Researcher: The target is a DUF4279 domain-containing protein from Streptomyces.

Target sequence: MQWDHEEGTWAETGVQLVVRKADLDPSLLAEVIRTPPTSLSVPDADSRRAGQPQEGVWSLAVHKRYPGGVNEQFLELLTQIEPYSSEINHLAAQGYEVTISVTGFVGNGSSFTLTPDVVSRMAALNVPLTVSPSTSDR

Starting antibody Fv, with heavy (HC) and light (LC) chains each numbered sequentially: VH: QVQLVQSGAEVKKPGSSVKVSCKASGYTFTRYYLHWVRQAPGQGLEWMGIIIPINGYAYYNQRFKGRVTITADESTSTAYMELSSLRSEDTAVYYCARFDGKTWALVYWGQGTLVTVSS VL: DIVMTQTPLSLSVTPGQPASISCRSSQSRLKKYLSGFLHWYLQKPGQSPQLLIYKASNRASGVPDRFSGSGSGTDFTLKISRVEAEDVGVYYCMQSLMLPLTFGQGTKLEIK

Predicted complex (target, then binder):
Amino acid sequence: MQWDHEEGTWAETGVQLVVRKADLDPSLLAEVIRTPPTSLSVPDADSRRAGQPQEGVWSLAVHKRYPGGVNEQFLELLTQIEPYSSEINHLAAQGYEVTISVTGFVGNGSSFTLTPDVVSRMAALNVPLTVSPSTSDR
Amino acid sequence: QVQLVQSGAEVKKPGSSVKVSCKASGYTFTRYYLHWVRQAPGQGLEWMGIIIPINGYAYYNQRFKGRVTITADESTSTAYMELSSLRSEDTAVYYCARFDGKTWALVYWGQGTLVTVSS
Amino acid sequence: DIVMTQTPLSLSVTPGQPASISCRSSQSRLKKYLSGFLHWYLQKPGQSPQLLIYKASNRASGVPDRFSGSGSGTDFTLKISRVEAEDVGVYYCMQSLMLPLTFGQGTKLEIK
Repeated sequence: MQWDHEEGTWAETGVQLVVRKADLDPSLLAEVIRTPPTSLSVPDADSRRAGQPQEGVWSLAVHKRYPGGVNEQFLELLTQIEPYSSEINHLAAQGYEVTISVTGFVGNGSSFTLTPDVVSRMAALNVPLTVSPSTSDR
Repeated sequence: QVQLVQSGAEVKKPGSSVKVSCKASGYTFTRYYLHWVRQAPGQGLEWMGIIIPINGYAYYNQRFKGRVTITADESTSTAYMELSSLRSEDTAVYYCARFDGKTWALVYWGQGTLVTVSS
Repeated sequence: DIVMTQTPLSLSVTPGQPASISCRSSQSRLKKYLSGFLHWYLQKPGQSPQLLIYKASNRASGVPDRFSGSGSGTDFTLKISRVEAEDVGVYYCMQSLMLPLTFGQGTKLEIK
């Protein structure tokens, strides 16, 4: 195995803004983030006695694939949500858990690269980044 | 007096591409999402995708399998929808429409652009 | 994707009589929020769709009060108390709770 410089990329990547709260209200989030989410779930009232699932989840995902990979997906997400950065940070103060998530399938030696511009803009947004790889069976 | 004015009707051959324009006026073009919706003859409305013009970010209905590209040109306040690898089933009226935050609905619609795909 | 199902798909009404159109969502887990994101459109012959009712029950600007919307959970209804000739066209429900936006199949209203 030549370890030194061959890179694979993550497959089927997505970059998402993820907002969680037990009593998540989609109507409130519509006033904060001015586009419908790409995914939305709330606790089933009938299953609450079992405790599963416990939280509502609102997410806005970028799944389109670009030559620039995950970094370009980050650029797209950031441009959508940066106009609402103060509103997003206010959600965290109201007890919402707000993160940006990267998902995708990984193999041996696979990577993605974030440019300094993306890293700097993520830091300014003040939202945690969660990286959630799934192993490839290949 | 929000207005969305679309380009004129087009006749295309299978396998080619079409690019429909939507010129916006009467509001701040970069601050509102534009959506594209199509309607085949005698059929219902089908959502195609969304763009926010400030950065050109677009999200697409997966039913189009990457054949749709939506773009915006801030300097001309114009959005574009391009559909590639045309088939006869793509014969439709294509609409642009602006989302409204108060109603949370598509309120302002372009006049529609008929695209006919025939051999 | 959230599927919106309209009934009936076609409706023939004598002028001055009432009409009722139903819209049902496939989305059961989010049904408590759906009324805030459920809308009705009219597409008159040869025209673009126009918003009639937003958020289940609110009339859009300029829409006559003979149009009303109601419903909650997964079931929504558009009513026209007295149908007029200008009401001819195709009626669509639409959800904007999440992407992709989805429309009902449409209900064609005709005058007898």

Modeller: Every complex here is a computed model, so the binding outcomes are predictions, not measurements.

Researcher: What does HC I52Y do?

Modeller: Computed binding goes up sharply, and this mutant becomes the parent sequence. In CDR-H2, HC Ile52 only grazes target Gln80, whereas tyrosine rests against both Thr79 and Gln80 on a target helix. The larger ring probably fills space that isoleucine leaves open. Elsewhere, LC Tyr33 loses contact with target Val42.

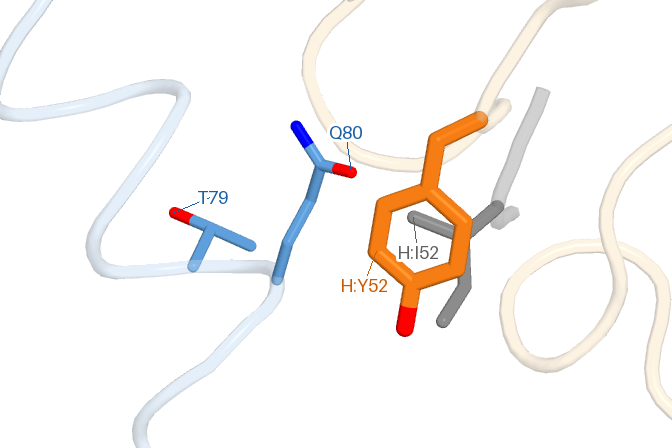
HC I52Y beside target Thr79 and Gln80, with the old side chain gray, the new one orange and target residues blue. In every panel, a dashed line is a polar contact in that particular model; some don't hold up in repeat predictions, and the text doesn't count them.

Researcher: And LC Y33K?

Modeller: It is a far poorer predicted binder. LC Tyr33, in CDR-L1, hydrogen-bonds to the backbone of target Leu24 and lies against target Asp25 and Pro26. The lysine mutant cannot be placed reliably on the target, so there are no new contacts to explain the drop. Tyrosine stays.

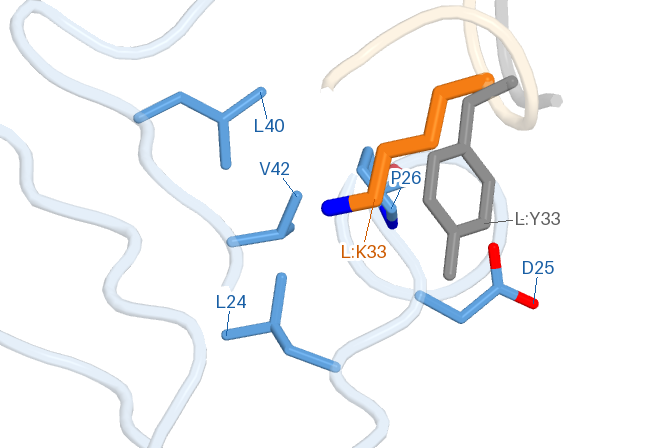
LC Y33K overlaid on the parent's pose, with target Leu24, Asp25, Pro26, Leu40 and Val42.

Researcher: How about the other chain, with HC Y33N?

Modeller: Computed binding hardly moves, and the parent sequence stands. HC Tyr33, in CDR-H1, contacts target Thr35 and Gln80 and hydrogen-bonds to the latter, while asparagine just brushes target Arg34 and Thr35. HC Tyr52 picks up contact with target Thr35, which may compensate.

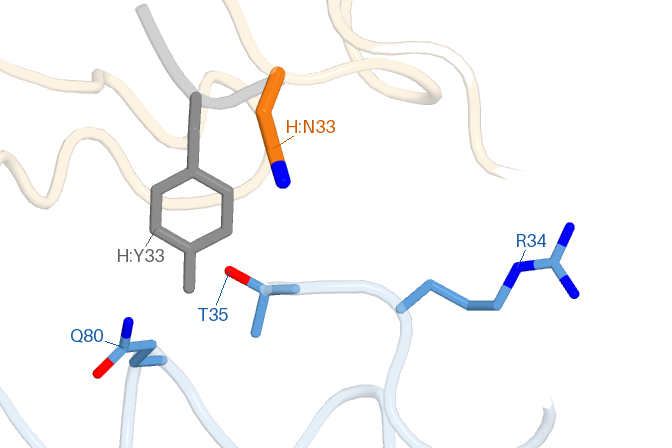
HC Y33N near target Arg34, Thr35 and Gln80.

Researcher: What happens with HC N55S/G101Y?

Modeller: The pair outperforms the parent sequence in silico, and both replacements are carried forward. In CDR-H2, HC Asn55 touches target Glu76 and Thr79 and hydrogen-bonds to the Glu76 backbone; serine also bonds to that glutamate and still meets the threonine. In CDR-H3, HC Gly101 scarcely reaches target Arg34, but tyrosine settles against it, plausibly because a flat ring suits arginine's long side chain. HC Tyr60 also gains contact with target Arg65, while HC Tyr33 loses its packing against target Gln80. Neither replacement can be credited alone.

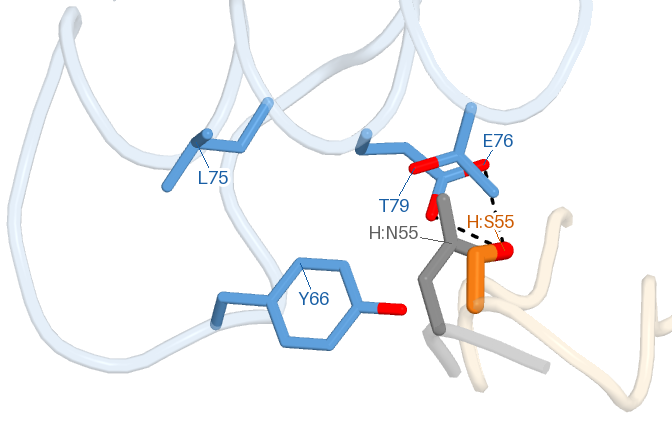
HC N55S with target Tyr66, Leu75, Glu76 and Thr79.

Researcher: What about LC K31A?

Modeller: It performs on a par with the parent sequence in silico and is not adopted here. Neither lysine nor alanine at this CDR-L1 position makes a lasting contact with the target, which likely explains the indifference.

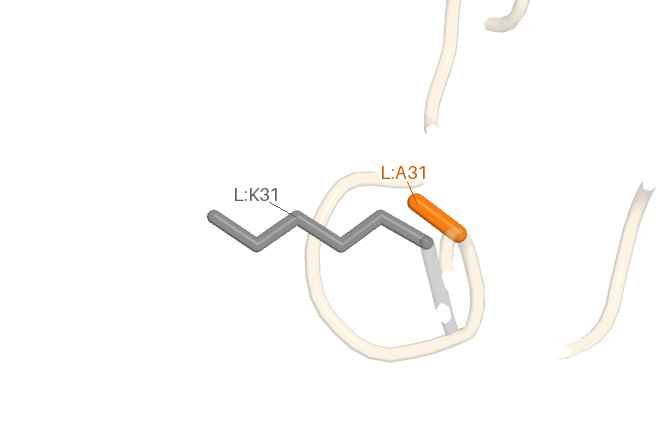
LC K31A, with no target residue close enough to draw.

Researcher: How does HC Y33N fare in the current parent sequence?

Modeller: Computed binding is again about level, so tyrosine remains. Its contact with target Thr35 and hydrogen bond to target Gln80 give way to a faint touch on target Arg34 and Thr35. Neighbours may cover the loss: HC Tyr52 now meets and hydrogen-bonds to target Thr35, and HC Ile54 reaches target Gln80.

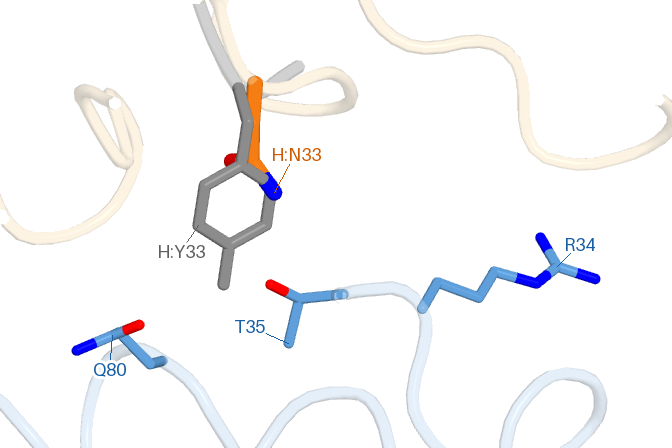
HC Y33N alongside target Arg34, Thr35 and Gln80.

Researcher: And HC S55K?

Modeller: It is a comparable predicted binder, and serine stays. Lysine gives up the hydrogen bond to target Glu76 and only skims target Leu75 and Thr79. Meanwhile, HC Tyr33 gains packing against target Gln80, and HC Ile54 against target Thr79. The serine's bond appears dispensable.

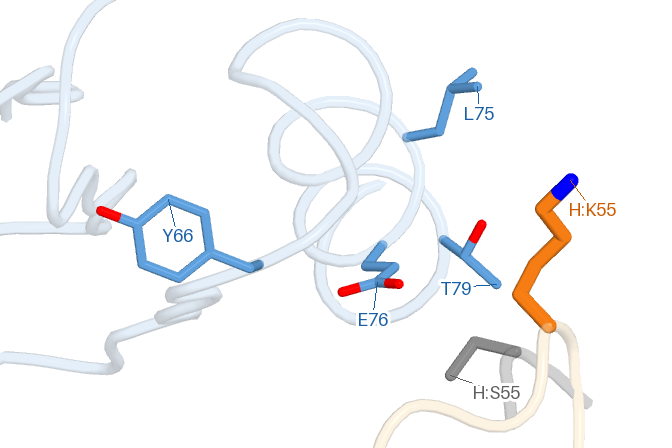
HC S55K near target Tyr66, Leu75, Glu76 and Thr79.

Researcher: What does LC Y33R give?

Modeller: There is no clear change in computed binding, so it is set aside. Tyrosine's backbone hydrogen bond to target Leu24 and contact with target Pro26 disappear, and arginine finds no stable partner. LC Arg29 loses its salt bridge to target Asp44, LC Leu30 leaves target Leu40, and HC Tyr57 shifts its hydrogen bond from the backbone of target His63 to that of Ala61. The contacts do not explain why arginine is tolerated when lysine, in an earlier parent, is not.

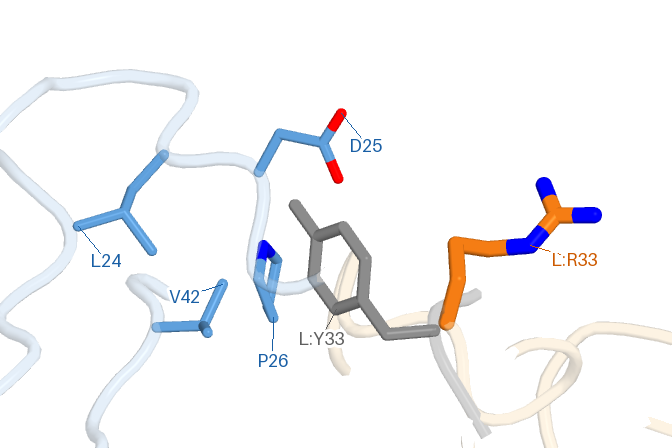
LC Y33R with target Leu24, Asp25, Pro26 and Val42.

Researcher: How does HC F99D/Y101D compare?

Modeller: It underperforms heavily in silico and is dropped. In CDR-H3, HC Phe99 lies against target Pro36, a contact aspartate does not keep. HC Asp101 still touches target Arg34, as tyrosine does, and adds a salt bridge. Losing two rings and bringing two charges near a partly nonpolar loop may cost more than that bridge returns, though the replacements' effects cannot be separated.

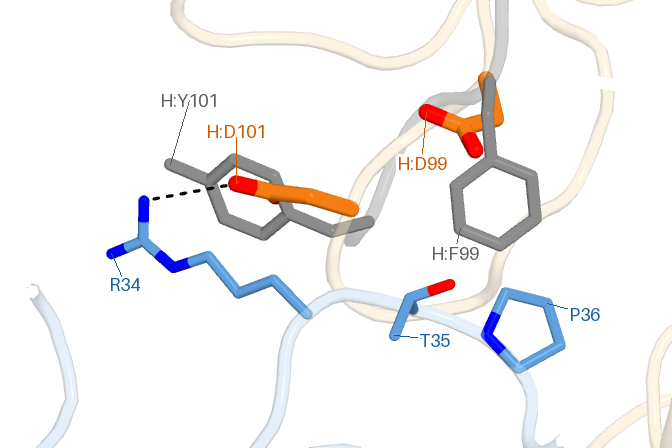
HC F99D/Y101D beside target Arg34, Thr35 and Pro36.

Researcher: What about HC I54Y together with LC Y33P/S96N?

Modeller: Computed binding goes down steeply, and none is kept. In the parent, HC Ile54 in CDR-H2 grazes target Thr79, LC Ser96 in CDR-L3 grazes target Pro36, and LC Tyr33 engages target Leu24 and Pro26. The mutant has no trustworthy placement. Proline might distort CDR-L1, but any of the three could be responsible.

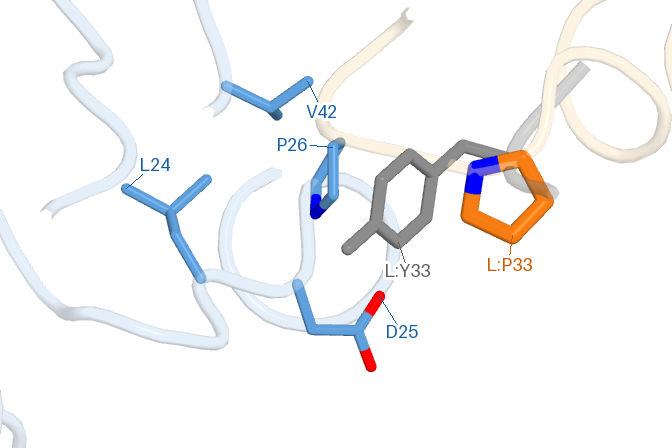
LC Y33P overlaid on the parent's pose, with target Leu24, Asp25, Pro26 and Val42.

Researcher: And HC S55R with LC M98L?

Modeller: This mutant roughly matches the parent sequence in silico and does not replace it. HC Arg55 trades serine's hydrogen bond for a salt bridge to target Glu72, stretching along target Leu75, Glu76 and Thr79. In CDR-L3, LC Leu98 keeps methionine's contacts with target Pro37 and Leu40 and adds Ser39. HC Tyr33, Ile54 and Tyr59 also gain packing, so more contact need not mean better predicted binding.

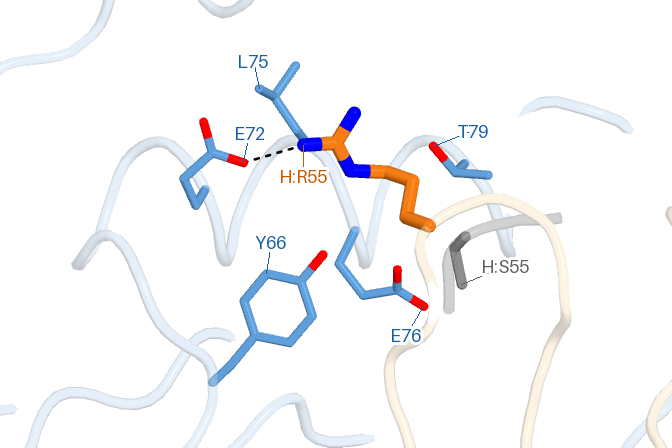
HC S55R with target Tyr66, Glu72, Leu75, Glu76 and Thr79.

Researcher: What is the effect of HC Y57H?

Modeller: Computed binding holds about steady, and tyrosine is retained. HC Tyr57, in CDR-H2, sits against target Val62 and Glu76 and hydrogen-bonds to the backbone of target His63. Histidine preserves both packing contacts and bonds to target Glu76 instead, so another polar ring seems to serve. HC Tyr60 loses contact with target Arg65.

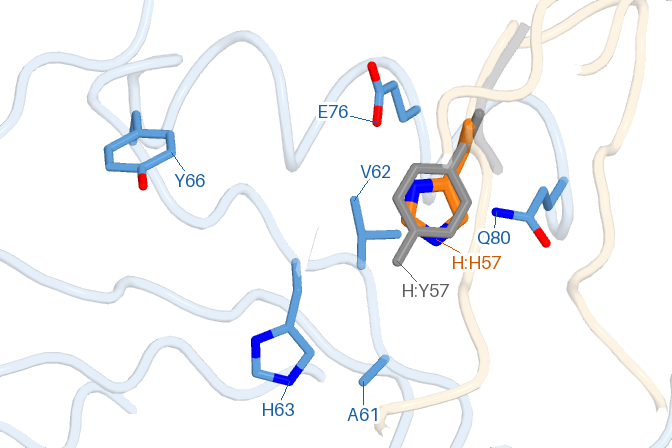
HC Y57H among target residues including Val62, His63 and Glu76.

Researcher: And HC Y57L?

Modeller: It is a poorer predicted binder, so the parent sequence stands. Leucine keeps the contact with target Val62, but neither the Glu76 contact nor a hydrogen bond. HC Tyr60 and Val68 also lose their interactions with target Arg65. Set beside histidine, this suggests that nonpolar bulk alone is insufficient between this target strand and helix.

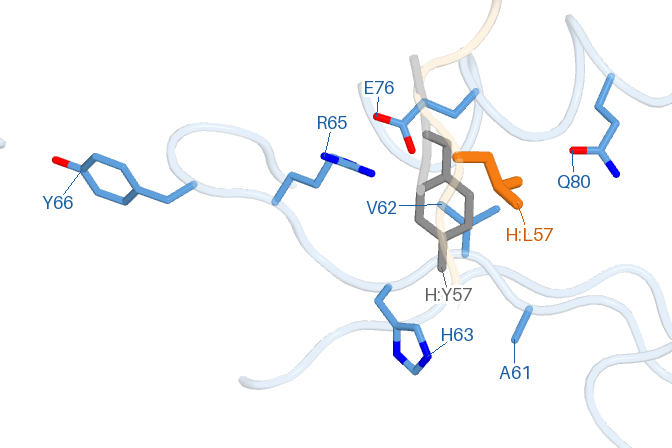
HC Y57L among target residues including Val62, His63, Arg65 and Glu76.

Researcher: How about HC I54G/W104F with LC K31A?

Modeller: Computed binding goes up, and all three enter the parent sequence. HC Gly54, like isoleucine, only brushes target Thr79. In CDR-H3, HC Phe104 covers target Ala30, Arg34, Thr35 and Pro36, just as tryptophan does. LC position 31 still has no lasting contact, and its replacement alone is neutral, which points toward the HC pair.

Nearby, HC Tyr33 and Tyr57 gain packing against target Gln80, and HC Ser55 against target Glu76. HC Tyr57 releases target His63 and Glu76, and HC Tyr60 releases target Arg65. Glycine may let CDR-H2 resettle, but the contacts do not establish the cause.

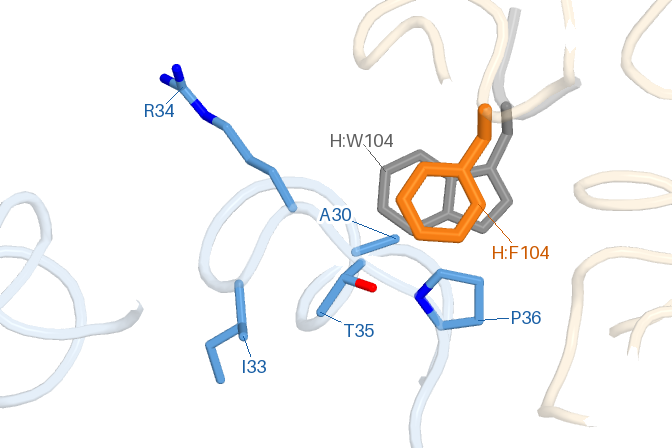
HC W104F with target Ala30, Ile33, Arg34, Thr35 and Pro36.

Researcher: Which design comes out best overall?

Modeller: The one carrying HC I52Y/I54G/N55S/G101Y/W104F and LC K31A. It is a far better predicted binder than the start, with a confidently modelled interface.

Its sequence: VH: QVQLVQSGAEVKKPGSSVKVSCKASGYTFTRYYLHWVRQAPGQGLEWMGIIYPGSGYAYYNQRFKGRVTITADESTSTAYMELSSLRSEDTAVYYCARFDYKTFALVYWGQGTLVTVSS VL: DIVMTQTPLSLSVTPGQPASISCRSSQSRLAKYLSGFLHWYLQKPGQSPQLLIYKASNRASGVPDRFSGSGSGTDFTLKISRVEAEDVGVYYCMQSLMLPLTFGQGTKLEIK

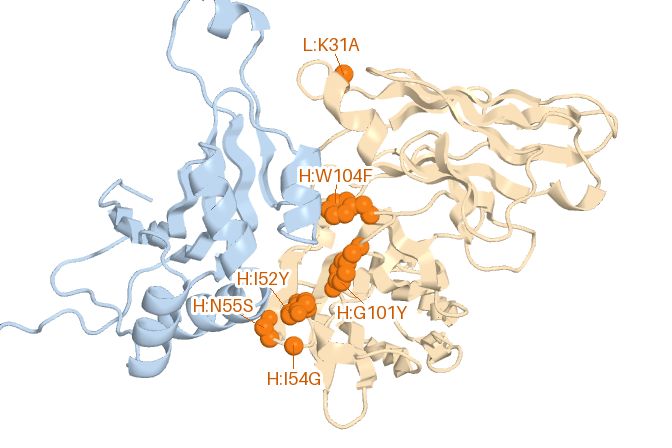
The whole final complex, with the target pale blue, the binder pale orange and side chains that differ from the start as orange spheres.

Researcher: What does this target want from a binder?

Modeller: The predictions favor aromatic rings at HC 99, 101 and 104 over the target's Arg34 to Pro36 loop, tyrosine at HC 52 against target Thr79 and Gln80, and a polar ring at HC 57 beside target Val62. Nonpolar LC Leu30, Phe37, Leu97, Met98 and Leu99 cover the surface around target Pro26, Pro37 and Leu40, although only Met98 among them is varied. HC 33, HC 55 and LC 31 tolerate the alternatives tried, and glycine at HC 54 belongs to a favored combination.

The predictions argue against leucine at HC 57, paired aspartates at HC 99 and 101, and lysine at LC 33, as well as the combination containing proline there. Neither mutant that adds a salt bridge improves computed binding.